The surface this nanobody covers is a patch of strands, loops and helices on the asymmetrical bis(5'-nucleosyl)-tetraphosphatase of Solobacterium, with hydrophobic side chains among polar and charged ones. Every structure and every effect on binding described here comes from computation, not experiment.

Target sequence: MKKEKSCGAIVYRKQEGVIQFLLIHQALGHWTFPKGHVEDGETEQQTAYREIIEETGVEVSFEDGFRVVNTYSPKEDTLKDVIFFLAQPIGGHEEPQPSEVSDVRWLTCVEAHAIITYPSDRALLKKAIDHIRLRGDWKEY

Starting nanobody, the first running best: QVQLQESGGGLVQPGGSLRLSCAASGSIDDSYPIGWYRQPPGKQREWVATIALTWLKLYADSVKGRFAISRDNAKNTVYLQMNDLKPEDTAVYYCNAPHDEEISWGQGTQVTVSS

The predicted pose of the binder on its target:
């Protein structure tokens, strides 16, 4: 059994009173959160930071207290963990990675829920929303 | 797994219109977005448009304002209305709804824009 590990984040912002989430359209046809494989010597957050800027052009700051692991089998002999953090943008400019990402988009809660391809990513979105609500700072859309 | 079939392509003059259809063999799970893609001659397949449910519609910059994606759930069909067609819109057009980790492409439908 081979094991793979990727790291990424749910990146959110408040724009004119509305919470929005950063989604990517992968060239393979999936709408999902940015993530990618851990490289040697990286911490999980270093991987997530690097992959987010590579895929989306966005620089992020991670929040404490949110770390969710999704585990699945991408092929018969492989088990993959994807670790997700919660983050907010601190810089950069949206720029899709040419060969792997065809679009980068800020979407409201309702839009993100509708467009996300996989049920596990929709469940992850719900966990992120619940975490943000417990802080008492934002309206849900 | 739902089977998708593209149709509606053809030869059209610049400035003309075509409507492509993406018919599903069974009920489409509303939680999965459906997209249109195209492969121009000698180029890689590129994203054109995505619809989620019946109302969330996103477009590539190259087609925004000219193309309109729509969904008729009663017919299990997604449409791509293509207006003001240009020679650079010439391509094989594909629809796809990635349901699982796996994506499979159909035969597509040819659109040729030529004077």
């Amino acid at each position: 059994m081979k094991k793979e590990k990727s790291c990424g984040a749910i990146v959110y912002r408040k724009q004119e009173g509305v919470i929005q989430f950063l989604l990517i359209h992968q060239a393979l046809g999936h709408w999902t959160f940015p993530k990618g494989h851990v490289e040697d010597g990286e911490t999980e957050q270093q991987t997530a930071y690097r992959e987010i800027i590579e895929e989306t052009g966005v620089e992020v700051s991670f929040e404490d207290g949110f770390r969710v692991v999704n585990t699945y089998s991408p092929k018969e002999d492989t088990l993959k963990d994807v670790i997700f953090f919660l983050a907010q943008p601190i810089g950069g400019h949206e720029e899709p990675q040419p060969s792997e990402v065809s679009d980068v988009r800020w979407l409201t809660c309702v839009e993100a829920h509708a467009i996300i391809t996989y049920p596990s990513d929709r469940a992850l979105l719900k966990k992120a929303i619940d975490h943000i609500r417990l802080r008492g700072d934002w309206k849900e859309y | 797994q739902v089977q998708l079939q593209e149709s509606g392509g053809g030869l059209v003059q610049p400035g003309g219109s075509l409507r492509l259809s993406c018919a599903a063999s069974g009920s489409i799970d509303d939680s999965y977005p459906i997209g249109w893609y195209r492969q121009p001659p000698g180029k890689q397949r590129e994203w054109v448009a995505t619809i989620a449910l019946t109302w969330l519609k996103l477009y590539a910059d190259s087609v925004k304002g000219r193309f309109a994606i729509s969904r008729d759930n009663a017919k299990n069909t997604v449409y791509l209305q293509m207006n003001d067609l240009k020679p650079e819109d010439t391509a094989v057009y594909y629809c796809n709804a990635p349901h699982d980790e796996e994506i499979s492409w159909g035969q597509g439908t040819q659109v040729t824009v030529s004077s």

Numbering runs sequentially along each chain and follows no antibody scheme. Each trial is made from the running best and compared with it.

In the binder's CDR1, Pro33 rests on target Ile115. Does p.Pro33Ile help, hurt or change nothing? It is predicted to help greatly and becomes the running best. Ile33 still meets target Ile115, and binder Asp100 gains a backbone hydrogen bond to target His30. A larger aliphatic side chain probably fits this hydrophobic spot better.

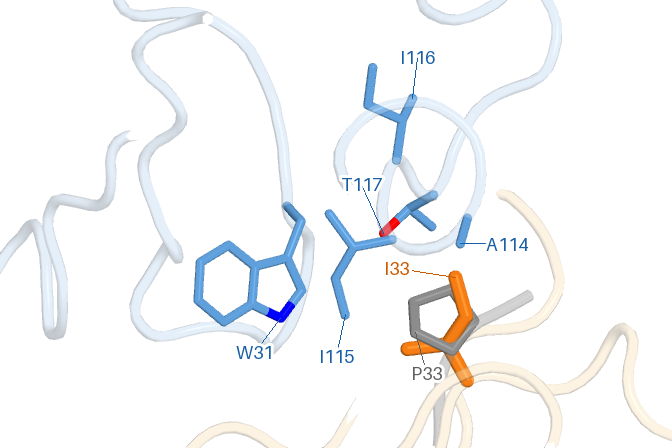
p.Pro33Ile near target Trp31 and Ile115, with the old side chain gray, the new one orange and target residues blue. These views use one predicted model apiece and draw its polar contacts as dashes; a bond that most other predictions lack is treated as absent in the text.

Binder Ile33 touches target Ile115, and CDR2's Leu58 touches target Trp31, Arg105 and Ile115. Is p.Ile33Tyr with p.Leu58Met predicted to strengthen or weaken binding? To weaken it sharply. No reliable pose emerges. Tyrosine may be too bulky here, though either mutation could be responsible.

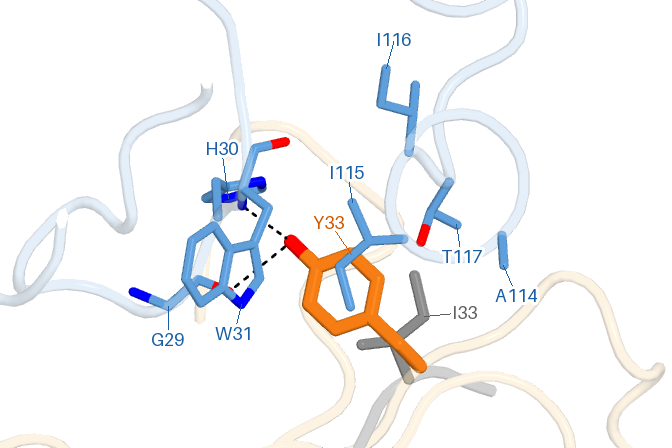
p.Ile33Tyr near target Trp31 and Ile115.

In CDR2, binder Leu56 lies against target Glu111 and Ile115, and Leu58 against target Trp31, Arg105 and Ile115. Does p.Leu56Tyr with p.Leu58Arg improve predicted binding? No, it makes it much worse, and the binder's placement becomes uncertain. Arg58 might repel target Arg105, but its effect is not isolated.

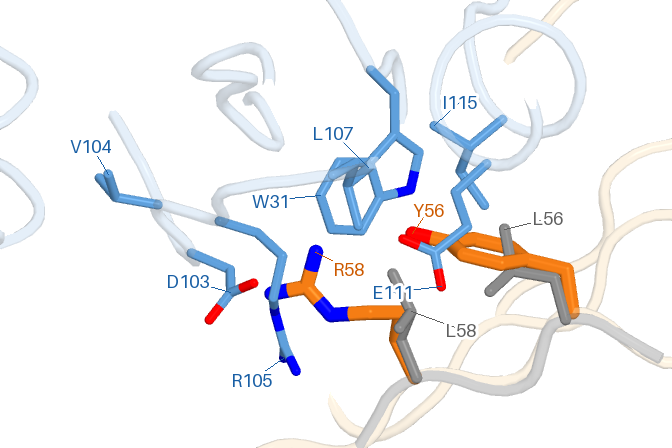
p.Leu56Tyr and p.Leu58Arg laid onto the earlier pose, near target Arg105, Glu111 and Ile115.

In CDR3, binder Pro98 contacts target His30, while His99 grazes target Thr117. What is expected of p.Pro98Val with p.His99Arg? Enhanced binding, so both are carried forward. Val98 reaches target Gly29, His30 and Thr117, while Arg99 makes no lasting contact. Binder Asn96 gains a hydrogen bond to target Leu28's backbone, and binder Asp100 now pairs backbones with target Thr117 and leans on target Pro119. Removing proline may let the loop settle closer.

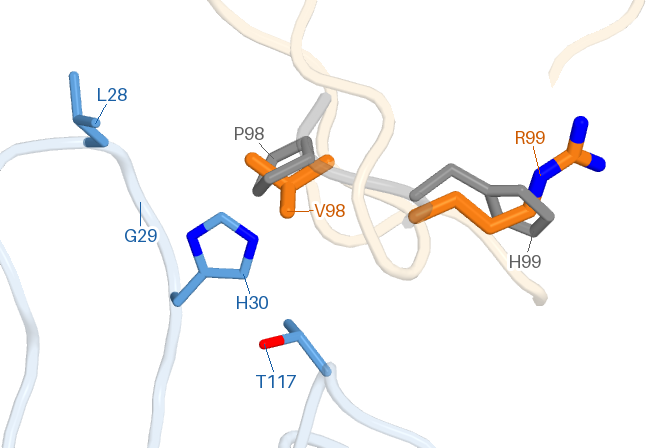
p.Pro98Val and p.His99Arg near target Gly29, His30 and Thr117.

Binder Leu56 contacts target Glu111 and Ile115, and CDR3's Ile103 contacts target Leu28 and His30. How does p.Leu56Tyr with p.Ile103Leu rate? It is predicted to hurt badly. With no dependable pose, contacts cannot explain why, although Tyr56 is shared with an earlier loss.

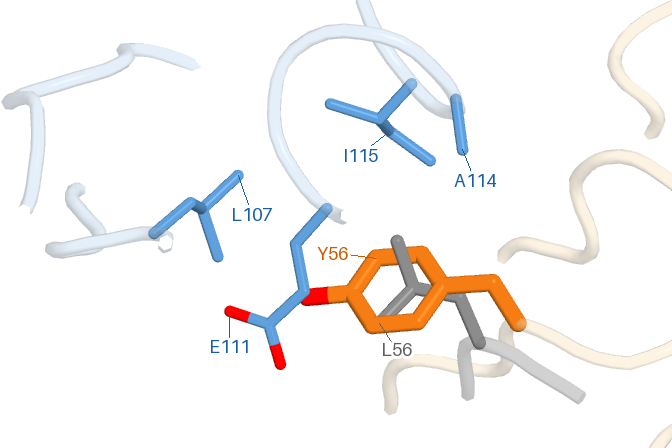
p.Leu56Tyr near target Glu111 and Ile115.

Binder Asn96 hydrogen-bonds to target Leu28's backbone. Binder Asp100 makes backbone bonds to target His30 and Thr117, touches Pro119 and forms a salt bridge with Arg122. Is p.Asn96Arg with p.Asp100Asn predicted to bind more or less tightly? Far less tightly. Arg96 bonds to the backbones of target Leu28 and Gly29. Asn100 keeps target Pro119 and hydrogen-bonds to Arg122, but loses the charge pairing and both backbone bonds, which may loosen CDR3.

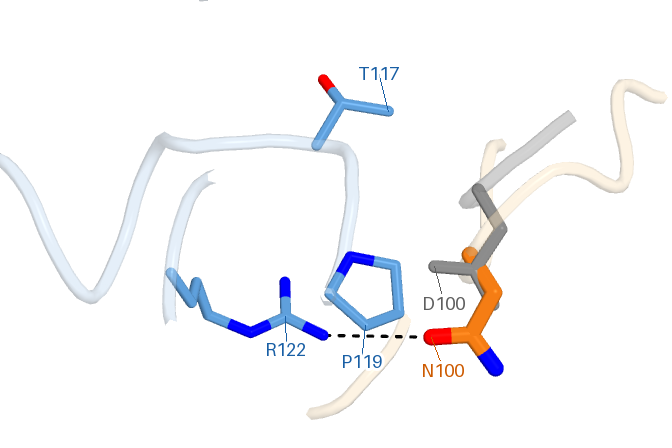
p.Asp100Asn near target Thr117, Pro119 and Arg122.

Binder Leu56 sits against target Glu111 and Ile115. Does p.Leu56Tyr alone improve predicted binding? No, it worsens it greatly. Tyr56 keeps both partners, but binder Thr50, Trp55 and Leu58 lose contact with target Trp31, Glu111 and Ile115, respectively. The ring probably displaces its neighbours, and could account for both earlier losses involving it.

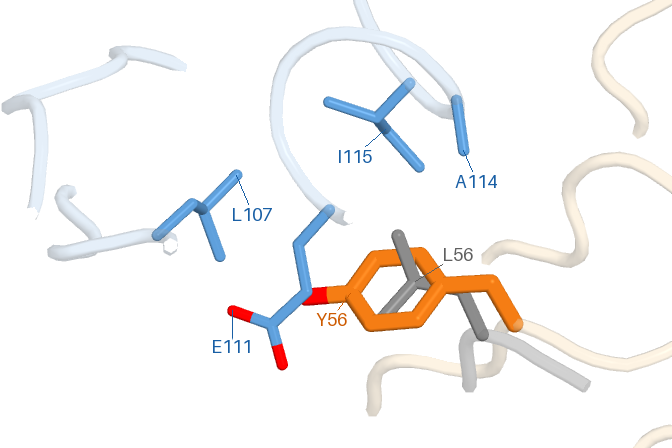
p.Leu56Tyr near target Glu111, Ala114 and Ile115.

Binder Val98 touches target Gly29, His30 and Thr117. What is the expected effect of p.Val98Pro? Diminished binding. Pro98 misses target Thr117, and the contacts that binder Asn96 and Asp100 gained earlier disappear, although binder Thr50 regains a hydrogen bond to target Trp31. Since Arg99 stays in place, this points to valine as a source of the earlier gain.

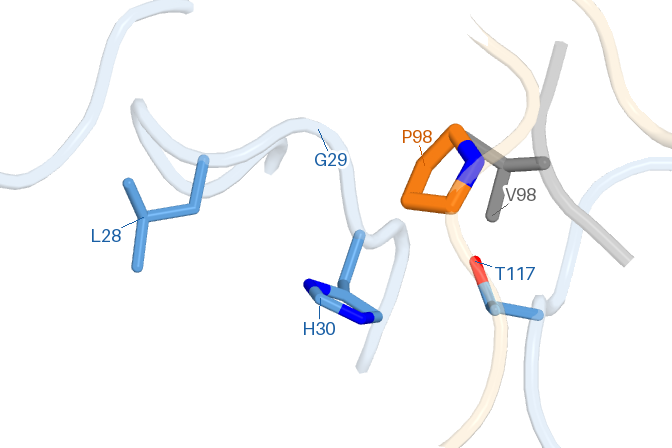
p.Val98Pro near target Gly29, His30 and Thr117.

In CDR2, binder Trp55 covers target Val110, Glu111 and Ala114, and Leu56 meets target Glu111 and Ile115. Is p.Trp55Met with p.Leu56Asn helpful, harmful or neutral? Very harmful, by prediction, with no settled pose. Together they plausibly remove too much hydrophobic cover from the target helix.

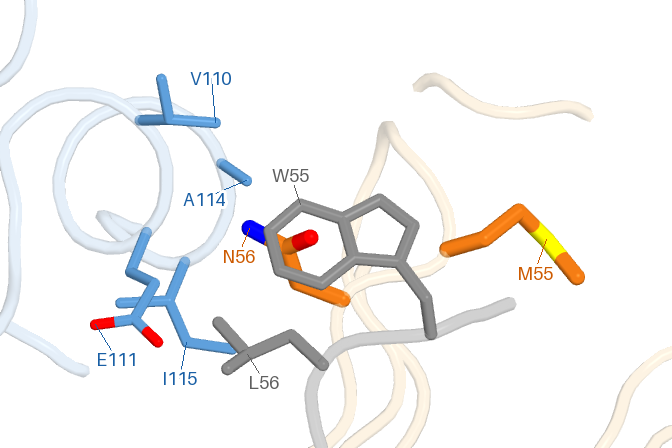
p.Trp55Met and p.Leu56Asn near target Val110, Glu111 and Ile115.

Binder Ile33 now touches target Ile115 and Thr117, and Val98 touches target Gly29, His30 and Thr117. Is p.Ile33Trp with p.Val98Thr predicted to strengthen or weaken binding? To weaken it severely, leaving the pose unresolved. Tryptophan may crowd position 33, as tyrosine might, but polar Thr98 could also contribute.

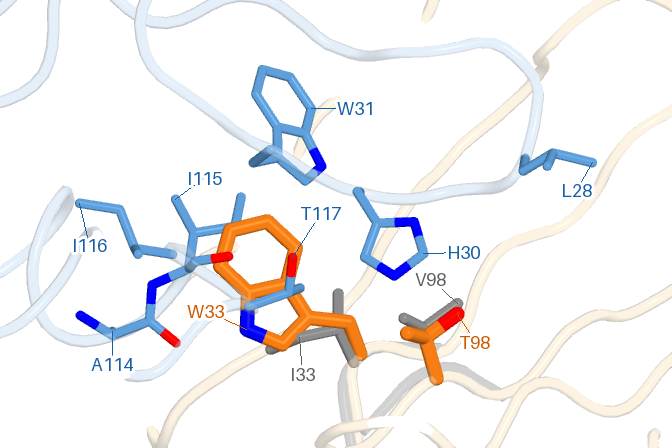
p.Ile33Trp and p.Val98Thr laid onto the earlier pose, near target His30, Ile115 and Thr117.

Binder Leu58 contacts target Trp31, Arg105, Leu107 and Ile115, and CDR3's Glu101 contacts target Tyr118. Does p.Leu58Tyr with p.Glu101Leu improve predicted binding? No, it is far worse. Both new residues keep those partners, yet binder Trp47, Trp55 and Ile103 lose target Trp31, Glu111 and Leu28, respectively. The larger Tyr58 may shift the whole binder.

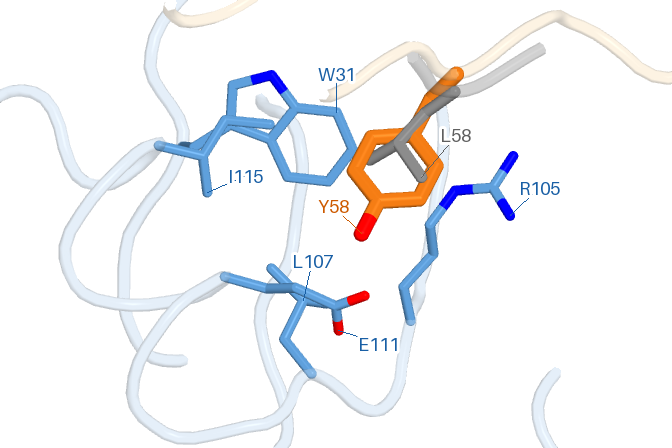
p.Leu58Tyr near target Trp31, Arg105 and Ile115.

CDR2's Ala52 sits on target Ala114 and Ile115, while binder Asp100 engages target His30, Thr117, Pro119 and Arg122. What should be expected from p.Ala52Asp with p.Asp100Ser? Much weaker binding, and no trustworthy pose. Placing a charge against hydrophobic residues and removing a salt bridge could each be costly.

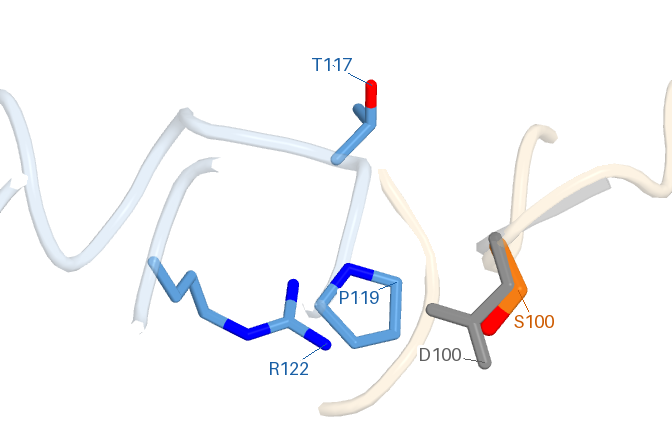
p.Asp100Ser laid onto the earlier pose, near target Thr117, Pro119 and Arg122.

Binder Asn96 bonds to target Leu28's backbone, and Asp100 holds target His30, Thr117, Pro119 and Arg122. How does p.Asn96Tyr with p.Asp100Trp rate? It is predicted to hurt greatly. Tyr96 bonds to target His25 instead, and binder Tyr37 gains bonds to target Gln26 and Ser102. Trp100 keeps target His30 and Pro119 but loses Thr117 and the salt bridge, which the new bonds apparently cannot replace.

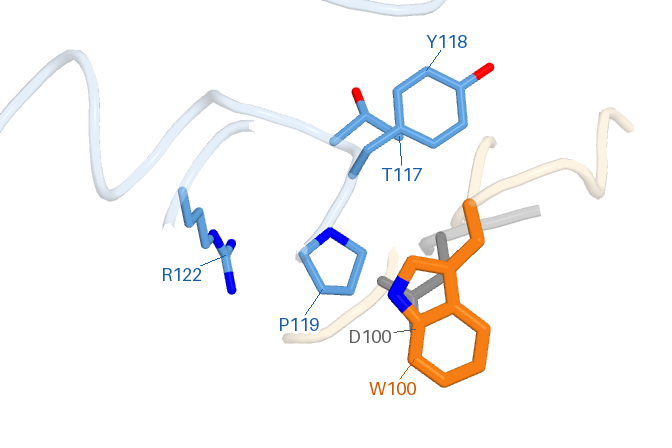
p.Asp100Trp near target Thr117, Pro119 and Arg122.

Binder Leu56 meets target Glu111 and Ile115, and Ile103 meets target Leu28 and His30. Is p.Leu56Ile with p.Ile103Ser predicted to tighten or loosen binding? To loosen it greatly. Ile56 trades target Ile115 for Ala114, and Ser103 hydrogen-bonds to target Leu28's backbone. Binder Thr50, Trp55 and Leu58 each lose a partner, suggesting that shape matters at position 56, though Ser103 may share the blame.

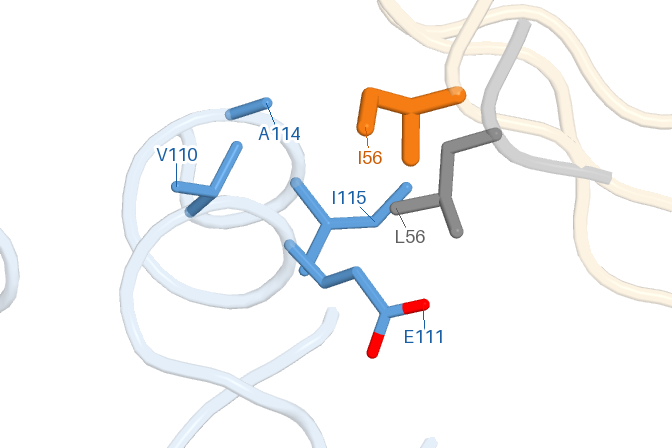
p.Leu56Ile near target Glu111, Ala114 and Ile115.

The backbone of CDR2's Tyr59 hydrogen-bonds to target Arg105, and binder Val98 touches target Gly29, His30 and Thr117. Does p.Tyr59Gln with p.Val98Tyr improve predicted binding? No, it makes it worse. Gln59 keeps the backbone bond. Tyr98 hydrogen-bonds to target His30 but leaves Gly29, and binder Asn96 loses its bond to target Leu28, so the ring may unseat the loop.

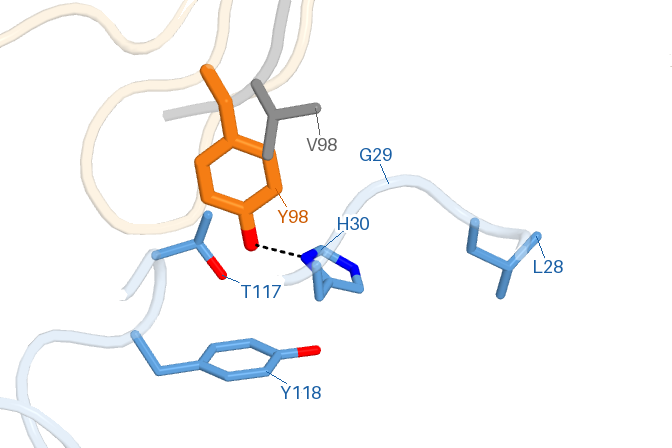
p.Val98Tyr near target Gly29, His30 and Thr117.

Binder Ala52 rests on target Ala114 and Ile115, and Asn96 bonds to target Leu28's backbone. What effect is expected from p.Ala52Asn with p.Asn96Ser? Greatly diminished binding, without a reliable pose. Position 52 may lack room for a larger polar group, though neither mutation is tested alone.

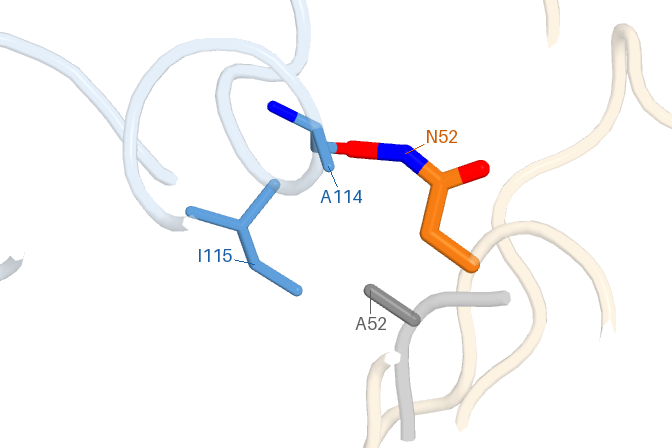
p.Ala52Asn near target Ala114 and Ile115.

CDR2's Leu53 touches target Ala114, and binder Ile103 touches target Leu28 and His30. Does p.Leu53Lys with p.Ile103Val help, hurt or do neither? It is predicted to help, and the pair joins the running best. Lys53 still meets target Ala114, while Val103 only brushes target Leu28 and His30. These contacts do not explain the gain, and neither mutation can be credited alone.

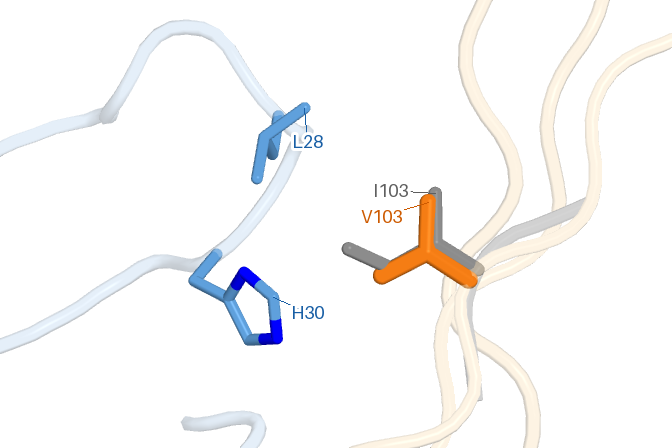
p.Ile103Val near target Leu28 and His30.

Binder Glu101 lies against target Tyr118. Is p.Glu101Val predicted to strengthen or weaken binding? Neither; it stays about the same, so Glu101 remains. Val101 just grazes target His30 and Tyr118, and binder Ile33 loses target Thr117. The charge at position 101 seems dispensable.

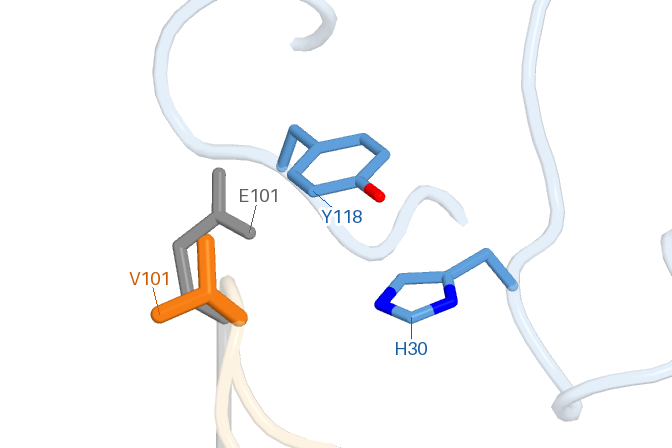
p.Glu101Val near target His30 and Tyr118.

The overall best carries p.Pro33Ile, p.Leu53Lys, p.Pro98Val, p.His99Arg and p.Ile103Val. It has a confidently modelled interface and is predicted to bind far better than the start.

Final sequence: QVQLQESGGGLVQPGGSLRLSCAASGSIDDSYIIGWYRQPPGKQREWVATIAKTWLKLYADSVKGRFAISRDNAKNTVYLQMNDLKPEDTAVYYCNAVRDEEVSWGQGTQVTVSS

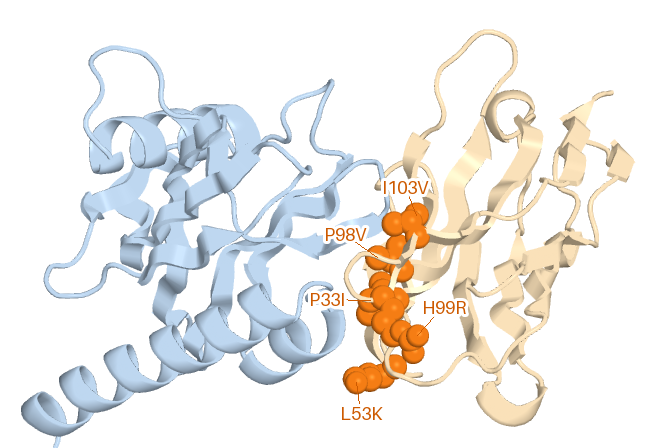
The final complex, with the target pale blue, the binder pale orange and side chains that differ from the start as orange spheres.

What does this target want from a binder? The predictions favor closely fitting hydrophobic side chains around target Ile115 and its helix: binder Ile33, a small Ala52, a broad Trp55, and leucines at 56 and 58. Binder framework residues Tyr37 and Trp47, never varied, cover target His25 and, in Trp47's case, Trp31. In CDR3, the predictions favor a compact Val98 against target His30 and Thr117, Asn96 bonded to target Leu28's backbone, and an acidic Asp100 facing target Arg122. Binder positions 53, 99 and 101 appear more forgiving.

They disfavor tyrosine at binder position 56 and proline at 33 or 98. Less certainly, since these changes come only in pairs, they argue against aromatic rings at 33, 58 or 98, larger polar residues at 52, and losing the charge at 100.